Mutating a minibinder against a STAS domain protein

The target is a STAS domain-containing protein from Rubinisphaera.

Target sequence: MSEYTKNFQPFYFSLEPNGKIAVVRFKHPRLSEEDNIEQLGFELMHIVDQLGYNQIILSMKGVEWVTSSILGKLIHLHRHLQRINGELALCELAPGVVDVMETSRLHTYFCILPGVEESIAQFETEK

Starting binder sequence: PSRRERELIRRLRRLQRDIAGVIALSRWVNRNSDDPADHDAAERLFQYYLDAILATQEELRRL

Modelled complex:
Amino acid sequence: MSEYTKNFQPFYFSLEPNGKIAVVRFKHPRLSEEDNIEQLGFELMHIVDQLGYNQIILSMKGVEWVTSSILGKLIHLHRHLQRINGELALCELAPGVVDVMETSRLHTYFCILPGVEESIAQFETEK
Amino acid sequence: PSRRERELIRRLRRLQRDIAGVIALSRWVNRNSDDPADHDAAERLFQYYLDAILATQEELRRL
Repeated sequence: MSEYTKNFQPFYFSLEPNGKIAVVRFKHPRLSEEDNIEQLGFELMHIVDQLGYNQIILSMKGVEWVTSSILGKLIHLHRHLQRINGELALCELAPGVVDVMETSRLHTYFCILPGVEESIAQFETEK
Repeated sequence: PSRRERELIRRLRRLQRDIAGVIALSRWVNRNSDDPADHDAAERLFQYYLDAILATQEELRRL
């Protein structure tokens, strides 16, 4: 674990480095407007801007609800990574979150995979 | 108002906040992206919340 990873103590998630891939695991069952959404956005961007990762896997295991503000932050992150030729994958989505993604057709915009191992394999084959 | 009516009104208020957030997202995408995929994603998310608002309003009307 790098010294930068040990010093970064995000509130909304844990960061698990896997080589050049950052695996992000959300800590809370709800990502909603009552949370400090700007801090979540800042924490996600810190992974890219300060820690230098350009391959990010978001494990949403246990997250049962998201708001448009959260989805907006994910689109911001995806756009930011695209600018630097990076990649974003979402995985382990609960049925309610899958419903939002499929109904809005965001499943064609985001890379959505079953789990972290599948996402790692996907990023490694694209190199 | 009934319990169901209060629930639907609360849902409508949440959806109205959500669609306002999507409008802000669209403005951000317009400033920060030329990629049609980003614009399409924001548009599809807007349609999702708009459809949910309309469905909620229709259910309220039928009560």

All structures and changes in binding described here are computed predictions, not measurements.

Step 1. Q: What does V22A, in the binder's first helix, do to the starting design? A: The variant is predicted to bind much more tightly. Valine only grazes target S68, and so does alanine, so no new contact explains the gain. Alanine is smaller and favors a helix more than branched valine does, which may help this helix settle against the target. V22A is carried forward.

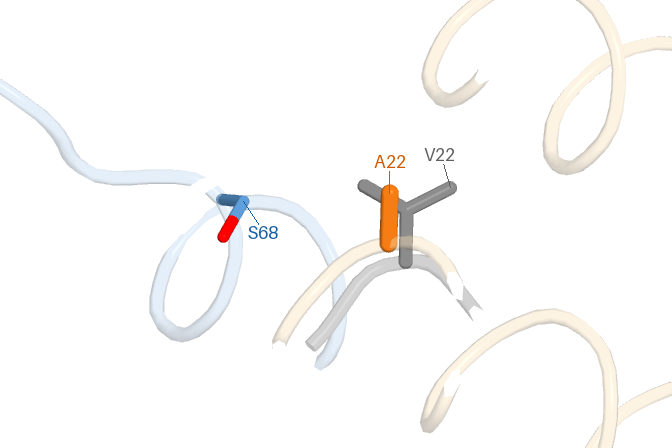
V22A beside target S68, with the old side chain in gray, the new one in orange and the target in blue. Only one of the repeated predictions is pictured each time, with dashes for its possible hydrogen bonds; a bond that most other predictions lack is treated as absent in the text.

Step 2. Q: What if an acidic side chain in the second helix is lengthened, with D38E? A: This is expected to be a far weaker binder than the best design so far. D38 forms a salt bridge with target R79 and a hydrogen bond to target Y109, whereas E38 merely rests against R79. Binder G21 and A22 gain backbone hydrogen bonds to target S68, but binder W28 loses its packing on R79, and A37 its packing on Y109. The charge is unchanged, so the extra length probably fits poorly here. D38 stays.

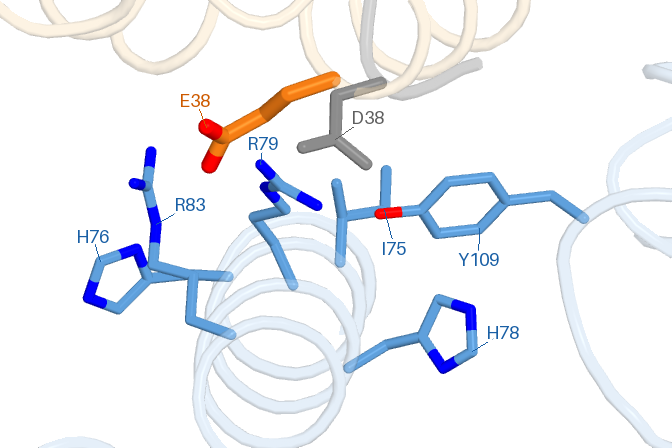
D38E among target residues including I75, R79 and Y109.

Step 3. Q: How does a charge reversal, R31E, fare late in the first helix? A: Predicted binding is about the same. Neither side chain makes a lasting contact with the target, which probably explains why the sign of the charge matters so little. The mutation is not kept.

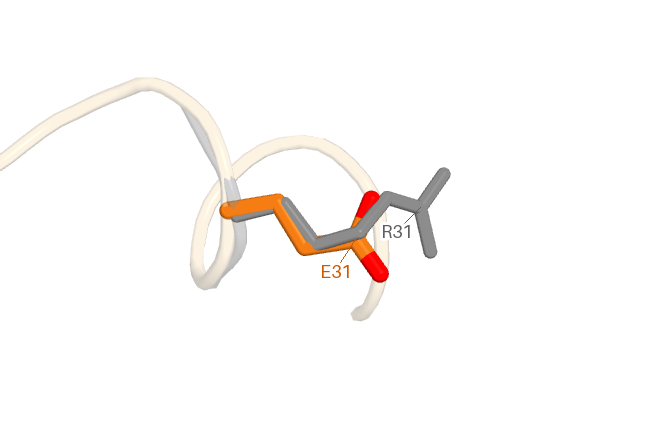
R31E, with no target residue near enough to be drawn.

Step 4. Q: What follows when the first helix gains a side chain through G21N? A: The design underperforms badly in silico. G21 lies in glancing contact with target S68 and S69, while N21 instead makes a hydrogen bond to target E33. An added hydrogen bond is no guarantee of improvement: glycine may allow a close approach that asparagine obstructs. G21 is retained.

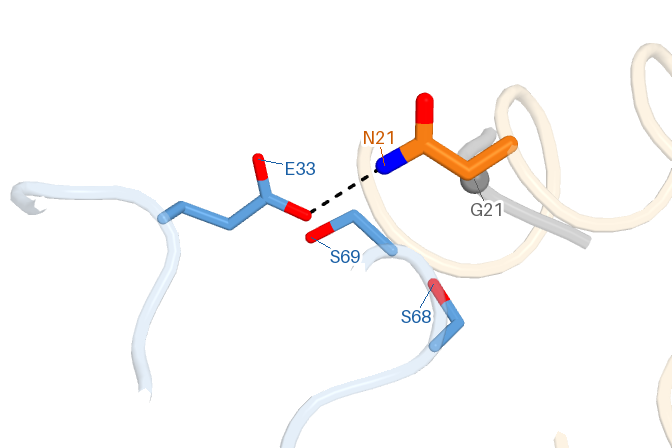
G21N near target E33, S68 and S69.

Step 5. Q: What happens when D38E is paired with R44N in the second helix? A: Together they are predicted to bind far more weakly. E38 lies against target I75 and R79, without the salt bridge or the hydrogen bond to Y109. R44 packs against target S104 and R105 and hydrogen-bonds to the R105 backbone, but N44 keeps only the S104 contact. Binder D18 also loses its packing on target S68. Since D38E alone causes a large drop, this result says little about R44N. Neither is kept.

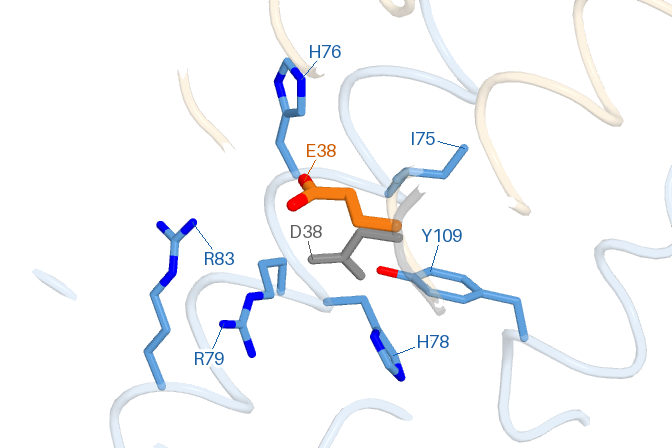
D38E, one of the two mutations, with target residues including I75, R79 and Y109.

Step 6. Q: What is the effect of removing one hydroxyl group, with Y48F? A: A much weaker binder is expected. Y48 lies against target V100, T103 and S104, and the variant cannot be placed on the target with confidence. The hydroxyl may suit this partly polar patch, although it has no identified hydrogen bond, so the contacts leave the cause open. Y48 remains.

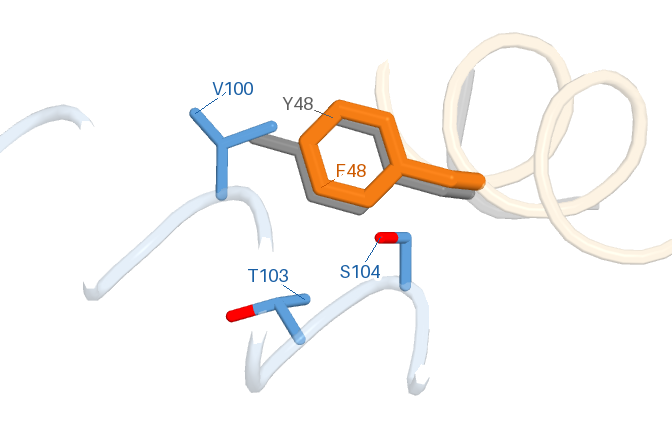
Y48F beside target V100, T103 and S104.

Step 7. Q: How do A37E and R44I, both in the second helix, perform together? A: They underperform by a wide margin in silico. A37 sits against target Y109 and R44 against S104 and R105, but the variant has no reliable binding arrangement to compare. Glutamate might crowd Y109, and isoleucine offers a nonpolar side chain to a polar site. Either could be responsible, and both are dropped.

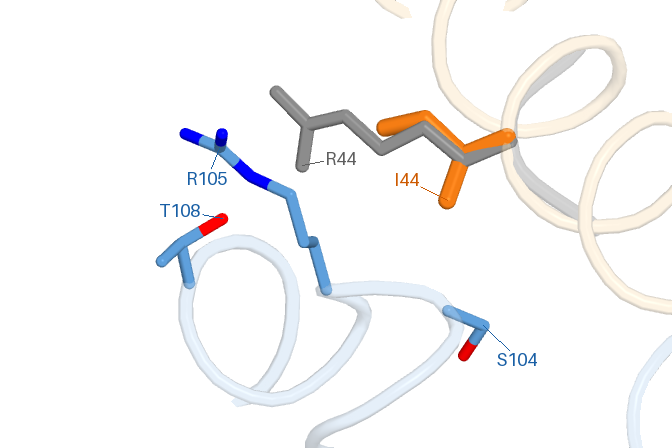
R44I near target S104, R105 and T108, with the variant laid onto the earlier design's pose.

Step 8. Q: What about R17A in the first helix, with S33T in the binder's loop? A: Little change in binding is predicted. In this model R17 only brushes target E34 and S68, and A17 brushes S68. Binder S33 packs against target R79, while T33 lightly touches R79 and R83. Binder R44 also loses its hydrogen bond to the target R105 backbone. These contacts appear dispensable, but the pair brings no gain and is not kept.

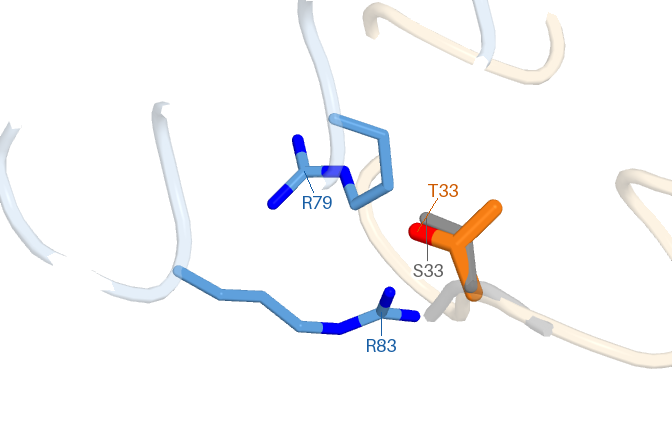
S33T beside target R79 and R83.

Step 9. Q: What comes of changing a hydrophobic residue in each helix, with W28L and L45I? A: The variant is predicted to bind much more weakly. The broad ring of W28 covers target H76 and R79, while L28 makes no steady contact. L45 touches target S68 and L71, and I45 shifts to L71 and L106. Two backbone hydrogen bonds appear elsewhere, but binder L25 comes away from target I75. Losing the ring is a plausible cause, though the two effects cannot be separated. Both original residues stay.

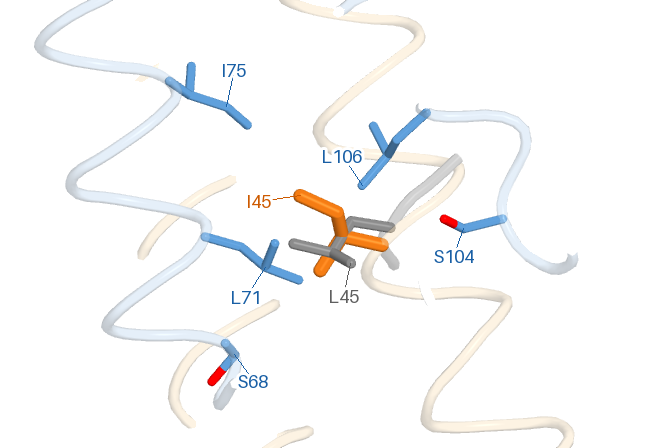
L45I among target residues including S68, L71 and L106.

Step 10. Q: What if one side chain shrinks and another grows, with W28S and A41I? A: The result is expected to be a far weaker binder, and its position on the target is uncertain. Serine cannot supply the surface that W28 lays against target H76 and R79. Isoleucine may also be too bulky where A41 meets target Y109. Neither explanation is tested alone, and the pair is discarded.

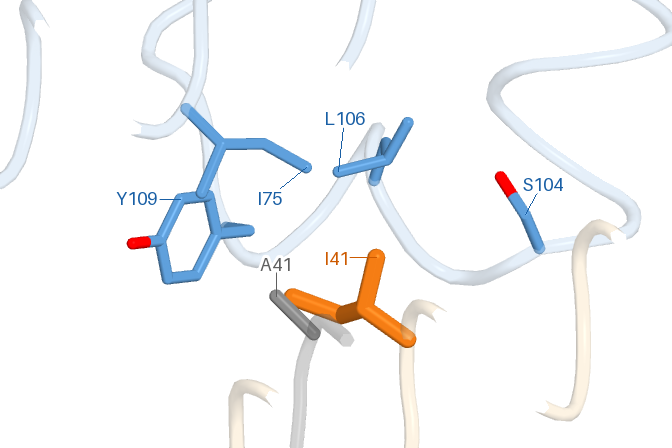
A41I near target I75, S104, L106 and Y109.

Step 11. Q: Where does the combination of D38E and A41M lead? A: It underperforms heavily in silico. D38 and A41 both meet target Y109, with D38 also pairing with target R79, and no trustworthy complex emerges once both are lengthened. Crowding is possible, but D38E could account for the drop by itself, leaving the effect of methionine unknown. Neither is carried forward.

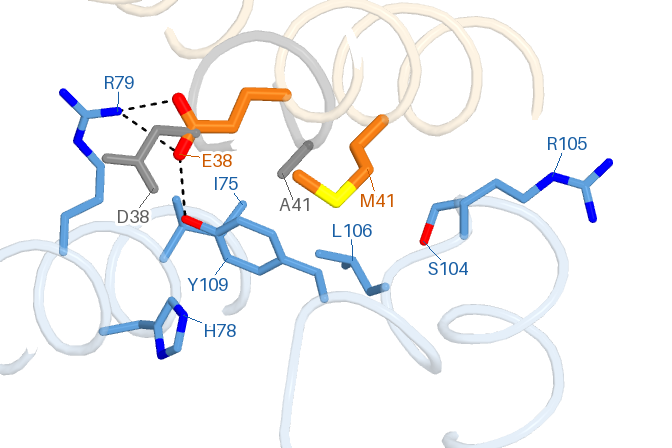
D38E and A41M among target residues including I75, R79, L106 and Y109.

Step 12. Q: What happens when two charged residues become asparagine, in D18N and R44N? A: This design is predicted to bind more tightly than the best design so far. N18 preserves the packing and the side-chain and backbone hydrogen bonds that D18 makes with target S68, and adds packing against target T67. N44 still touches target R105 but gives up S104 and the backbone hydrogen bond. The neutral amide may suit the uncharged T67 and S68, and removing R44 may ease repulsion from the positive R105. The credit belongs to the pair, and both mutations join V22A.

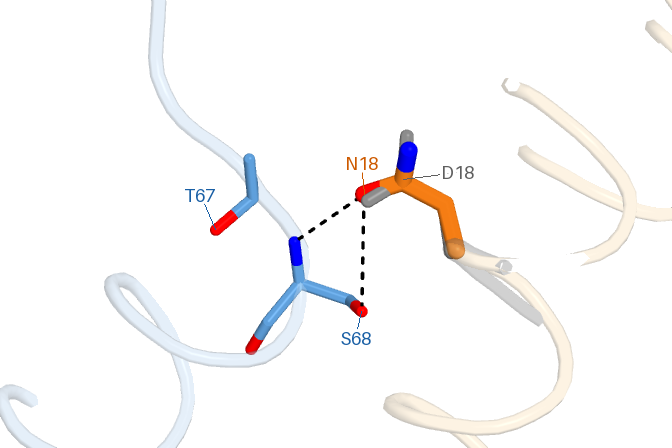
D18N beside target T67 and S68.

Step 13. Q: What do D40Q and Q57K do in the second helix? A: The design performs about equally in silico. Neither position holds a steady contact with the target before or after, so the shift toward positive charge seems to go unnoticed. They are not adopted.

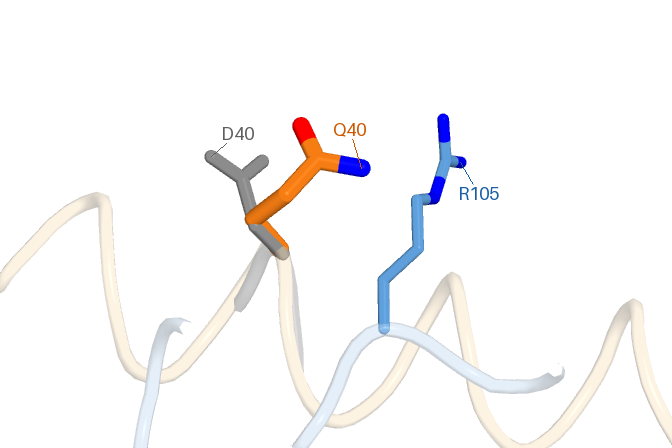
D40Q with target R105 nearby.

Step 14. Q: How does the loop mutation S33T behave on its own? A: Binding is expected to be essentially unchanged. Binder S33 now only skims target R79, and T33 skims R79 and R83. As in step 8, the added methyl group seems tolerated without finding anything useful to grip. Serine stays.

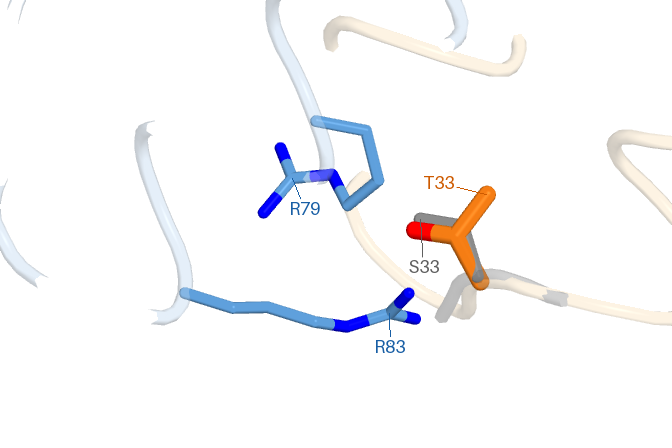
S33T near target R79 and R83.

Step 15. Q: What results from trimming a leucine in the second helix, with L54A? A: The variant is predicted to bind about as tightly as before. Neither leucine nor alanine engages the target here, so the lost hydrophobic surface is apparently not part of the interface. L54 is left in place.

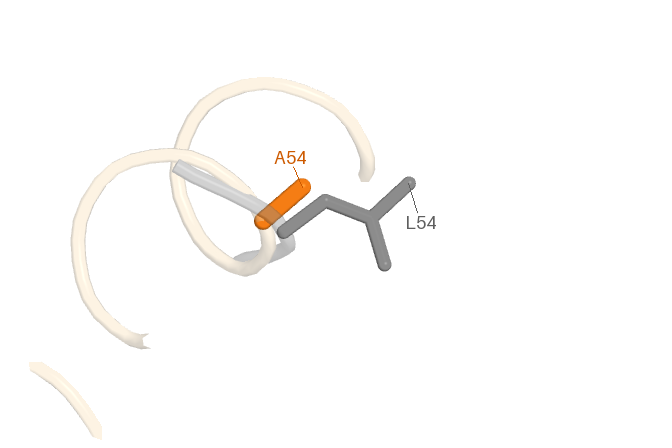
L54A, with no target residue close enough to be shown.

Step 16. Q: And if the second helix loses a methyl group, with A41G? A: It comes out roughly level in silico. A41 packs against target Y109, whereas G41 has no steady contact, and the binder adopts a different pose. The similar outcome therefore does not show that the same interface survives without the methyl group. A41 is kept.

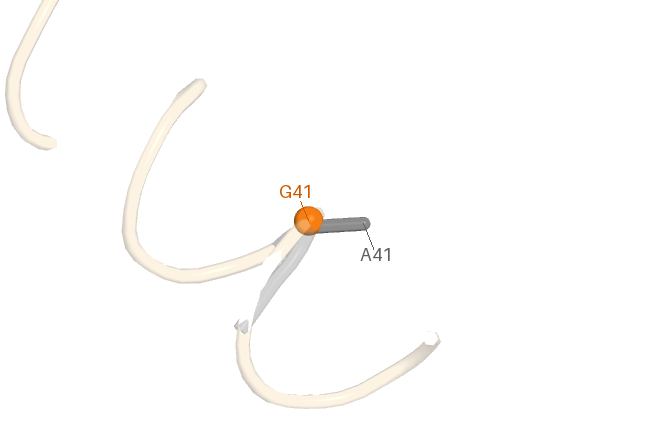
A41G, with the old binder laid onto the new pose and no target residue close enough to be drawn.

Step 17. Q: What is the effect of combining R17A with Q57K? A: The design is expected to be neither a stronger nor a weaker binder. In the best design so far, R17 forms a salt bridge with target E33, while A17 only grazes target S68. Position 57 stays clear of the target. The salt bridge seems to contribute little, consistent with its absence from the model before mutation in step 8. Neither mutation is taken up.

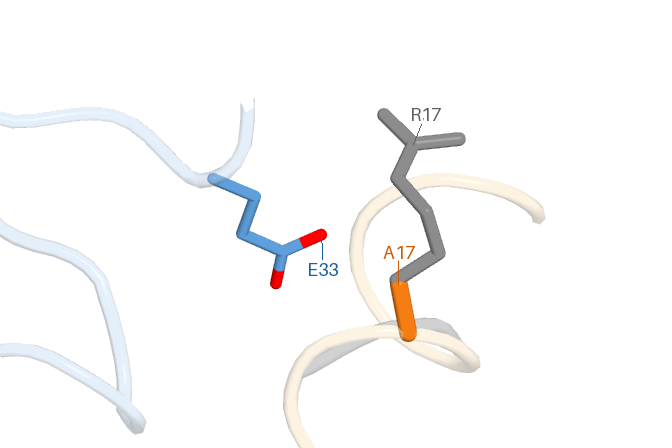
R17A with target E33.

Step 18. Q: How does D38E fare alongside N44Y? A: Predicted binding is far weaker. Here E38 keeps both the salt bridge to target R79 and the hydrogen bond to Y109, and it packs against I75, R79 and Y109. Y44 touches target S104 as well as R105. Some contacts form elsewhere, but binder N18 loses its packing on target S68, L25 leaves target G72, and N32 moves its backbone hydrogen bond from target R83 to R79. The larger side chains may displace the first helix, though their shares are unknown. Broken bonds at position 38 evidently cannot explain every D38E result. Both mutations are rejected.

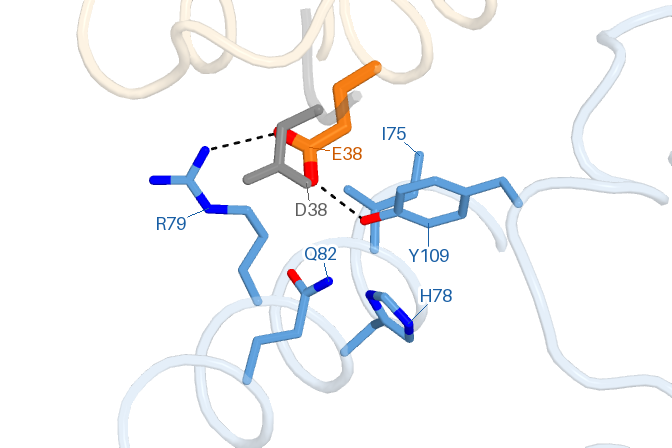
D38E with target residues including I75, R79 and Y109.

The best design overall comes from step 12. It carries D18N, V22A and R44N, and is predicted to bind much more tightly than the starting design, with a confidently modelled interface.

Final binder sequence: PSRRERELIRRLRRLQRNIAGAIALSRWVNRNSDDPADHDAAENLFQYYLDAILATQEELRRL

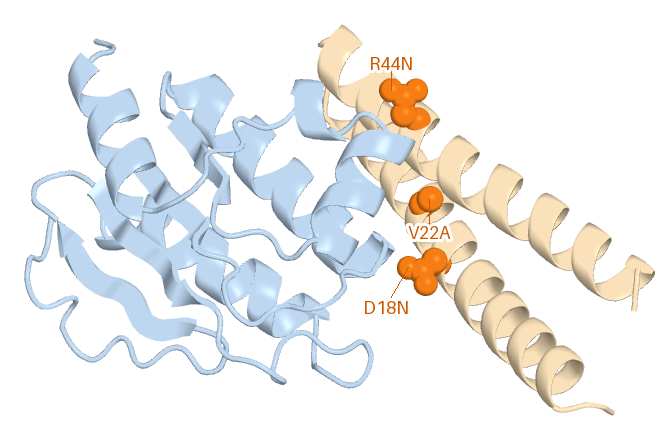
The final complex, with the target in pale blue, the binder in pale orange and the side chains that differ from the start as orange spheres.

What does this target want from a binder? Around target S68, the predictions favor small residues, G21 and A22, and a short hydrogen-bonding side chain at binder position 18. Asparagine there is favored together with a short, neutral asparagine at position 44, next to target R105.

The modelled packing comes from binder L25 on target G72 and I75, W28 on H76 and R79, L45 on S68 and L71, and Y49 on S68. Binder Y48 lies on target V100, T103 and S104, where tyrosine is strongly preferred to phenylalanine. Target R79 pairs with the short acidic side chains of binder D35 and D38, and D38 also bonds to target Y109, which rests against the small A37 and A41.

The predictions argue against asparagine at binder position 21, phenylalanine at 48 and glutamate at 38, which fares poorly in every combination tried. Shrinking W28 or enlarging A37 or A41 also looks unfavorable, though these are tested only in pairs. The substitutions tried at binder positions 17, 31, 33, 40, 54 and 57 make little predicted difference.